Biochemist: What is the target, and what are the starting sequences?

Structural biologist: The target is nucleoside diphosphate kinase from Listeria, and the binder is an antibody Fv. The site spans helical surfaces and a neighbouring, highly charged patch of strands and loops.

Biochemist: Then this is the target: MEKTFVMVKPDGVQRGLIGQLISRFEQKGLRIKAAKLMQISDSLAKTHYAEHDGKPFFPDLIHFITSGPVFAMVLEGDEAITTARQMMGKTNPLEALPGTIRFDFGLHTNRNIIHGSDSAASAEREIGLFFKKEELLDYEKATDSWL

And this is the starting Fv: VH: EVQLVQSGAEVKKPGASVKVSCKASGYNINAYYTYWVRQAPGQGLEWIGEIIALLDRQNFNEKFKSRATLTVDTSTSTAYLELSSLRSEDTAVYYCARGGLMDYWGQGTLVTVSS VL: DIQMTQSPSSLSASVGDRVTITCKASQNIDDDLAWFQQKPGKAPKGLIYSATKLQSGVPSRFSGSGSGTDFTLTISSLQPEDFATYYCQQYYSNPDTFGQGTKVEIK

In silico complex, binder last:
């Protein structure tokens, strides 16, 4: 099944949202393949956001994502990339649909709670940046036949 | 516009070294692993290793670890494979590829090792 | 190392034929399998990732199936441009390893 990378950003962690957000993904039927609370290093932040290097906002972006712990995870399920992003809502919380994470908890684009991979290429890239292969776990859930 | 362009064919003697270049354009080389794979004449593909220089991360196939050096020059967006102590069985086409889905490959560099 | 074994090593087929190629892993690799197409003198081209997902721009006549240890690439209606060698690759654990290849030839 398809895997995607999802990360609760420092604002989401500081606001105590990790548990609620995990619950939403699990209730949707997505499997957690890996998860960890981590501090993003300067070099990892610059690598993750390398496409933005040279833009005026880049230093603030790096400062923000390194300002505190993040909760990184790999989710698996049918169309997991699209599914997770639909659950998150649009990047600007004021444009996000009701019921999405960003509508429910966010007010501003620079404090928009959560990140999710936007494509299969991005998902594989981001999983490889944040997780070692052995950190991804293979397991069955008793509820798989009900989905 | 993603493109990987490799250096030209090389002929080497046993015991020498070779350095193959792989220039990336259309993307930021620091955002992806660069993979190296080879293919001996009439044979299948063999993974050599991978590098992402900004993270100071490299992984190697153990078969090559003692002889292979992977580097990236970020100022020129160019990855390099150096293979030392060459043997005749190292005769192959050497490919670089962009990591993740391996969705973009260089054109290949033929390295011939003959006495 | 995880060994990848392809079957058959070669096959002959006509335009319009359904072609099936198998790949077997020596241990469980979940869905971490890719398929590549290679024409003579050219670099490999990615077709399938995650065992079943089409790479961008790949025609829908290509499909992948399987998980765990047994995987299949299917070409539903062979076209002239599909005569090539096909490789499977596992990326579940290092080192990444490839099958030995399957050559699809004109009958």

How should I read the positions and outcomes?

Structural biologist: Numbering runs sequentially along each chain, without an antibody numbering scheme. All the structures and binding effects here are computed predictions, and none is measured.

Biochemist: Does heavy-chain R57F give stronger binding than the starting design?

Structural biologist: No, predicted binding weakens greatly. In CDR-H2, R57 hydrogen-bonds to the backbone of target L129. A phenylalanine side chain cannot donate that bond, and the variant has no reliable docked arrangement, which suggests that the arginine helps anchor the loop.

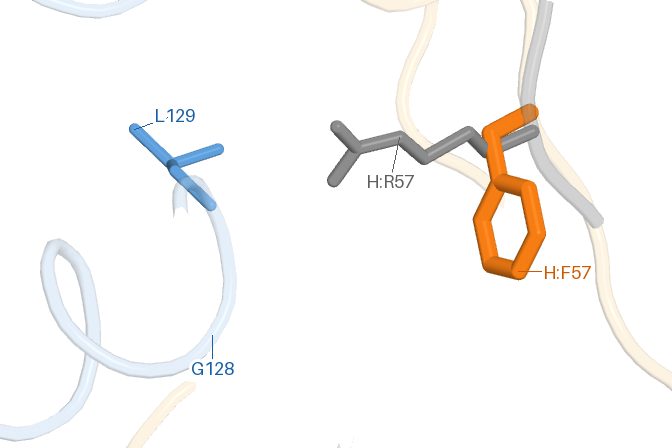
Heavy-chain R57F is laid onto the earlier pose near target G128 and L129, with the old side chain gray, the new one orange and target residues blue. Only one of the repeated predictions is pictured each time, with dashes for its possible hydrogen bonds; only those that persist from model to model count as bonds in the text.

Biochemist: Does light-chain Y91R strengthen or weaken the complex?

Structural biologist: It weakens the modelled complex sharply. Y91, in CDR-L3, hydrogen-bonds through its backbone to target K133, and with arginine the Fv cannot be placed with confidence. A positive charge near that lysine may be unwelcome, or the ring itself may be needed.

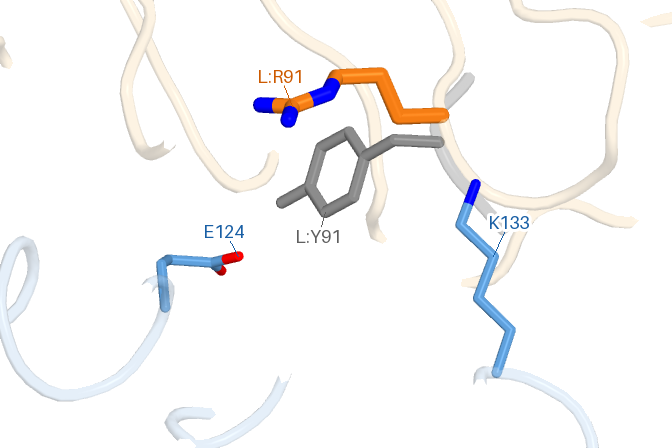
Light-chain Y91R is shown with target E124 and K133.

Biochemist: Is light-chain K53M positive, negative or null for affinity?

Structural biologist: Null, most likely, as predicted affinity hardly moves. K53, in CDR-L2, rests against target E2 and forms a salt bridge with target E79. Methionine keeps the E2 contact and loses the bridge, while light-chain D31 gains one with target K3. These changes may offset each other. The starting design remains the running best.

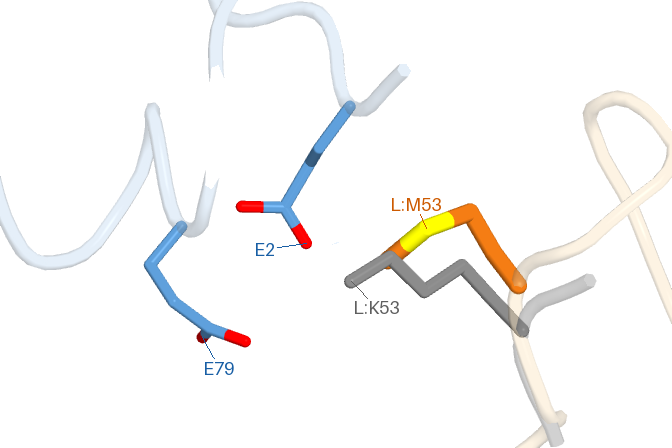
Light-chain K53M is shown with target E2 and E79.

Biochemist: Does heavy-chain L55F raise, lower or preserve binding?

Structural biologist: It lowers predicted binding a great deal. L55, in CDR-H2, nestles against S43, L44 and T47 on a target helix. With phenylalanine, no convincing binding mode emerges. Both residues are hydrophobic, so the larger, flatter ring is probably a poor fit.

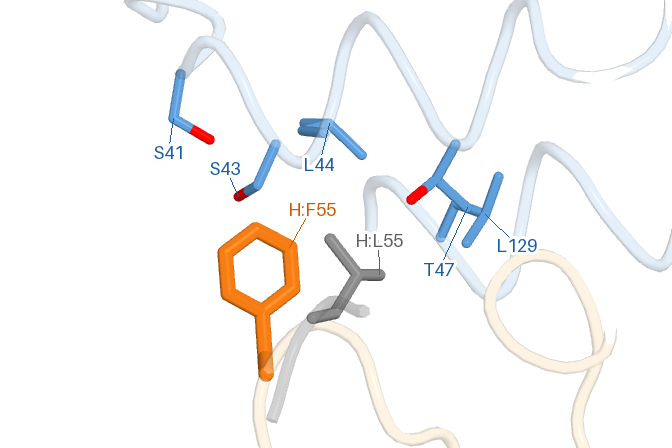
Heavy-chain L55F is shown with target S41, S43, L44, T47 and L129.

Biochemist: Does heavy-chain L101W bind more strongly than the running best?

Structural biologist: No, it is expected to bind far more weakly. L101, in CDR-H3, lies against target A120, A121 and E124, whereas the tryptophan variant's placement is uncertain. Small alanines let a partner come close to a helix, perhaps leaving too little room for an indole.

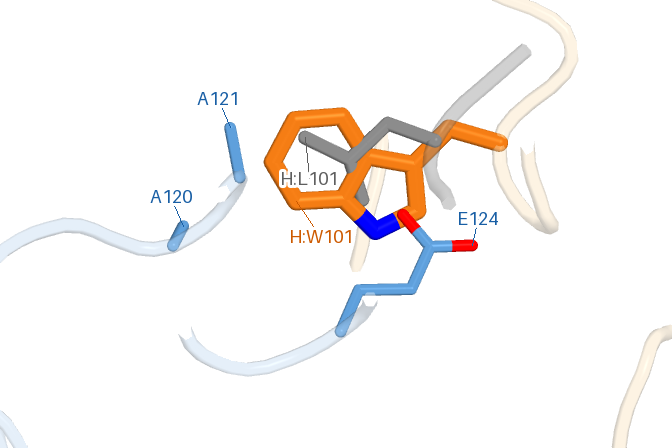
Heavy-chain L101W is shown with target A120, A121 and E124.

Biochemist: Does light-chain D31S strengthen or weaken the complex?

Structural biologist: It strengthens the predicted complex, and this variant becomes the running best. D31, in CDR-L1, hydrogen-bonds to the backbone of target M1 but sits near the negative charge of target E76. Serine only grazes M1 here. Relief from charge repulsion plausibly outweighs the lost bond.

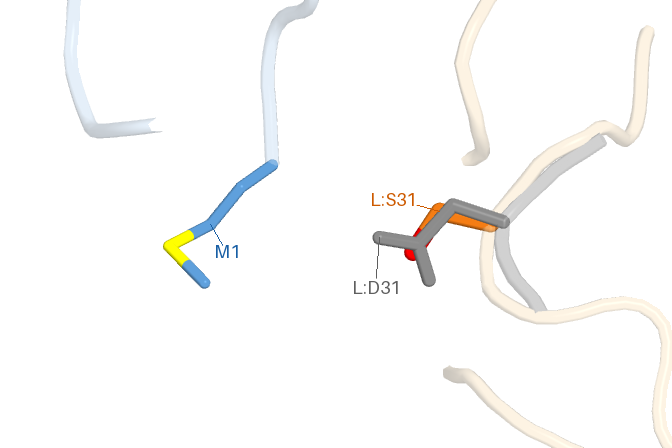
Light-chain D31S is shown with target M1.

Biochemist: On that background, how do you rate light-chain K53Y for affinity?

Structural biologist: Positive, by the prediction, so it joins D31S in the running best. The salt bridge to target E79 goes, but tyrosine lies against target M1 and E2 and hydrogen-bonds to the backbones of E2 and E79. Methionine merely breaks even on the earlier background, so the gain probably comes from the ring and hydroxyl more than from removing the charge.

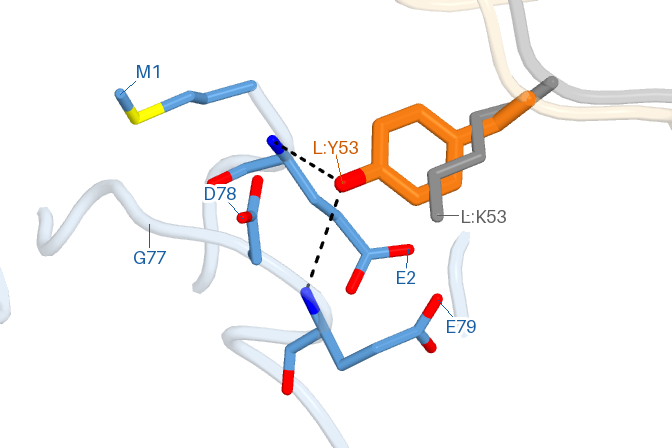
Light-chain K53Y is shown with target M1, E2, G77, D78 and E79.

Biochemist: Does light-chain Y49P raise, lower or preserve binding?

Structural biologist: It lowers computed binding steeply. In the running best, this framework tyrosine hydrogen-bonds to target E2 and leans on target A120. Proline keeps no lasting contact. Elsewhere, heavy-chain N28 loses its hold on target A50, and heavy-chain L101 leaves A120. New contacts, including a salt bridge from light-chain D30 to target K3, apparently cannot compensate.

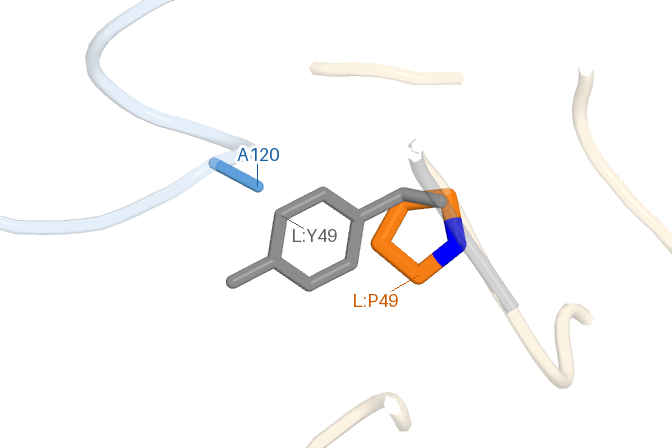
Light-chain Y49P is shown near target A120, with the old binder laid onto the new pose.

Biochemist: Does light-chain Y91A bring stronger binding than the running best?

Structural biologist: No, predicted binding is much weaker. Alanine could in principle keep the backbone bond to target K133, yet the variant does not dock convincingly. Since arginine also fares badly, I infer that the tyrosine side chain helps hold CDR-L3 in shape.

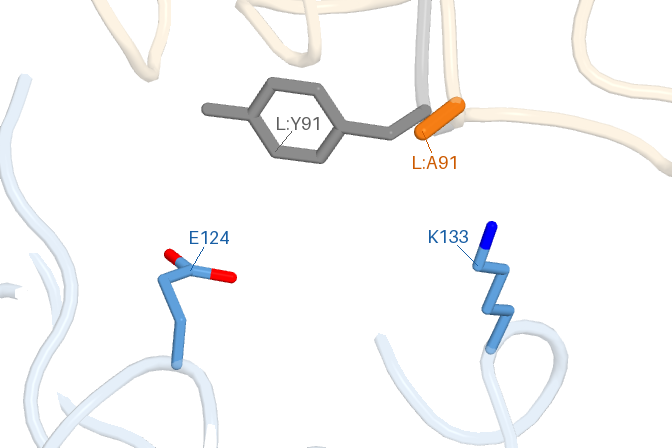
Light-chain Y91A is laid onto the earlier pose near target E124 and K133.

Biochemist: Does heavy-chain L101R strengthen or weaken the complex?

Structural biologist: It weakens the modelled complex severely. Of leucine's partners on the target, A120, A121 and E124, arginine keeps only A121, and it forms no salt bridge with E124. Other contacts shift too, with light-chain Y49 losing its hydrogen bond to target E2. Together with tryptophan, this points to a need for a compact hydrophobic side chain.

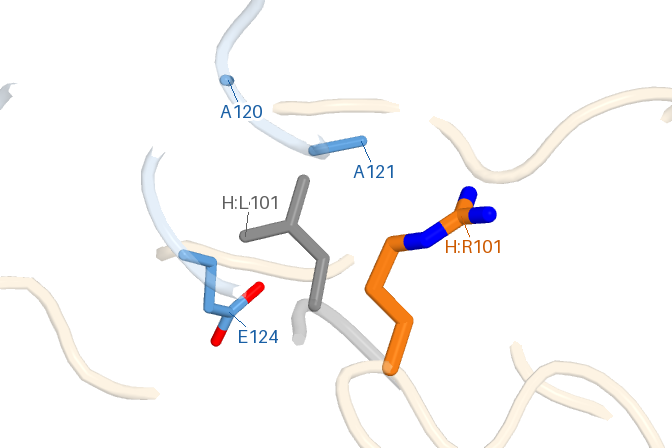
Heavy-chain L101R is shown with target A120, A121 and E124.

Biochemist: Is heavy-chain I52Y positive, negative or null for affinity?

Structural biologist: Strongly negative, according to the prediction. I52, in CDR-H2, only brushes target T47 and L129, but tyrosine leaves the complex without a dependable geometry. The ring may crowd the interface, or isoleucine's shape may support the loop.

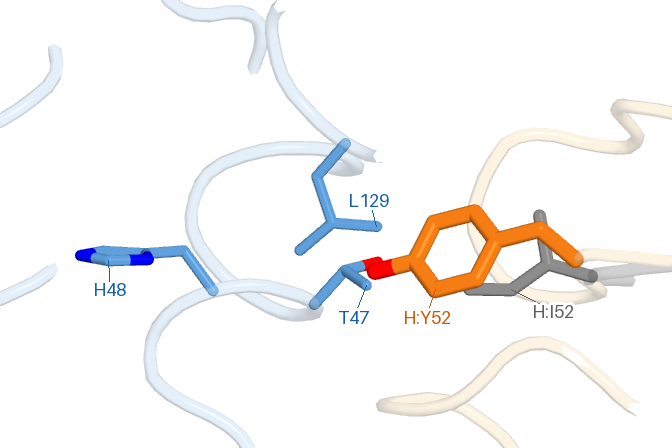
Heavy-chain I52Y is laid onto the earlier pose near target T47, H48 and L129.

Biochemist: Does heavy-chain N30G raise, lower or preserve binding?

Structural biologist: It raises predicted binding and is carried into the running best. N30, in CDR-H1, makes only glancing contact with target T47, and glycine has no persistent partner. Heavy-chain N28 also loses its hydrogen bond to the backbone of target A50, and heavy-chain L54 its contact with target K46. The contacts do not explain the gain, though glycine may permit a more relaxed loop conformation.

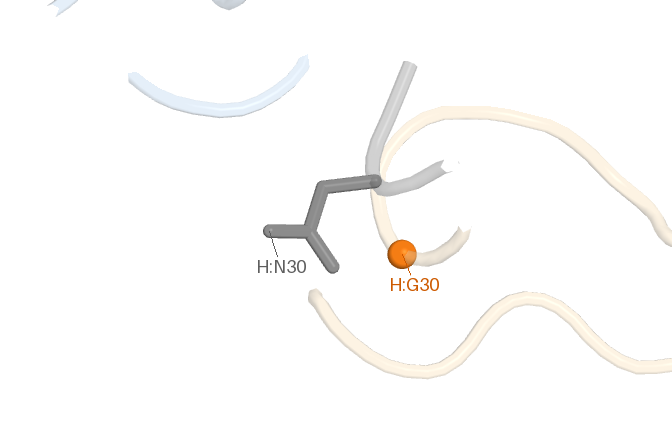
Heavy-chain N30G is shown with no target residue close enough to draw.

Biochemist: Does heavy-chain I52S bind more strongly than that running best?

Structural biologist: No, it is predicted to bind far more weakly. Isoleucine's light contacts with target T47 and L129 give way to an uncertain placement of the Fv. Crowding cannot account for both serine and tyrosine, so the branched hydrophobic side chain more likely braces CDR-H2.

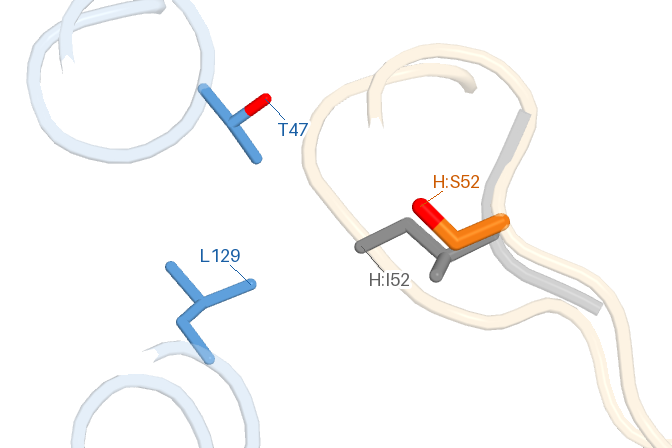
Heavy-chain I52S is shown with target T47 and L129.

Biochemist: Does heavy-chain L54E strengthen or weaken the complex?

Structural biologist: Neither, as predicted binding stays about the same. L54, in CDR-H2, rests on target T47, and glutamate hydrogen-bonds to it instead. Threonine offers both a methyl and a hydroxyl, which may explain the even trade. Light-chain Y49 also gains packing against target E2, but the mutation is not kept.

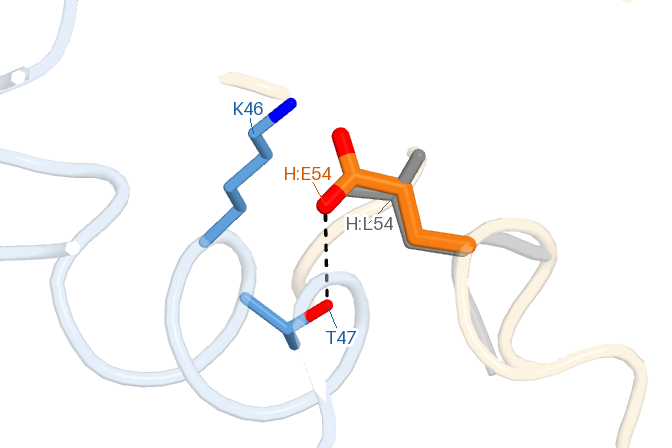
Heavy-chain L54E is shown with target K46 and T47.

Biochemist: Which design is best overall?

Structural biologist: The one combining light-chain D31S and K53Y with heavy-chain N30G. It is predicted to bind far better than the start, with a confidently modelled interface. Its sequence is: VH: EVQLVQSGAEVKKPGASVKVSCKASGYNIGAYYTYWVRQAPGQGLEWIGEIIALLDRQNFNEKFKSRATLTVDTSTSTAYLELSSLRSEDTAVYYCARGGLMDYWGQGTLVTVSS VL: DIQMTQSPSSLSASVGDRVTITCKASQNIDSDLAWFQQKPGKAPKGLIYSATYLQSGVPSRFSGSGSGTDFTLTISSLQPEDFATYYCQQYYSNPDTFGQGTKVEIK

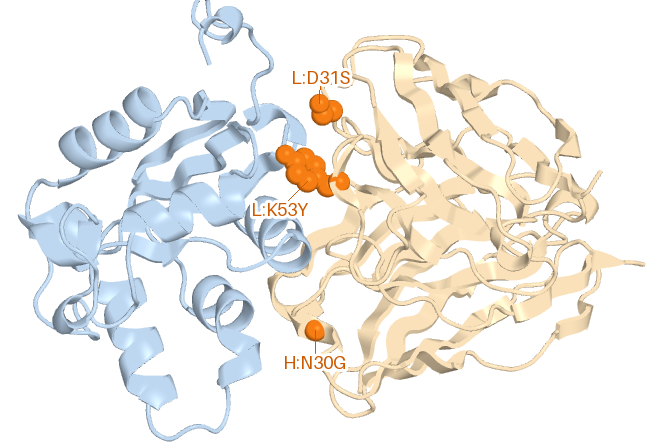
The whole final complex shows the target in pale blue and the binder in pale orange, with side chains that differ from the start as orange spheres.

Biochemist: So what does this target want from a binder?

Structural biologist: Against the target helices, the predictions favor leucine-sized hydrophobic side chains at heavy-chain 55 and 101, with heavy-chain R57 bonding to the backbone of target G128 and L129. On the charged patch, light-chain D30, D32 and D96 pair with target K33, K3 and K133 respectively, although no variant tests them.

Around target M1, E2 and E79, the predictions favor tyrosines at light-chain 49 and 53, which both pack and hydrogen-bond. They also favor a neutral serine at light-chain 31, which bonds to the M1 backbone in the final model. Heavy-chain G30 and I52 and light-chain Y91 are preferred, possibly for loop shape, while heavy-chain 54 accepts leucine or glutamate.

They disfavor bulky rings at heavy-chain 55 and 101, arginine at 101, an acid at light-chain 31 beside target E76, and proline at light-chain 49. They also argue against assuming that a side chain with little target contact is free to change.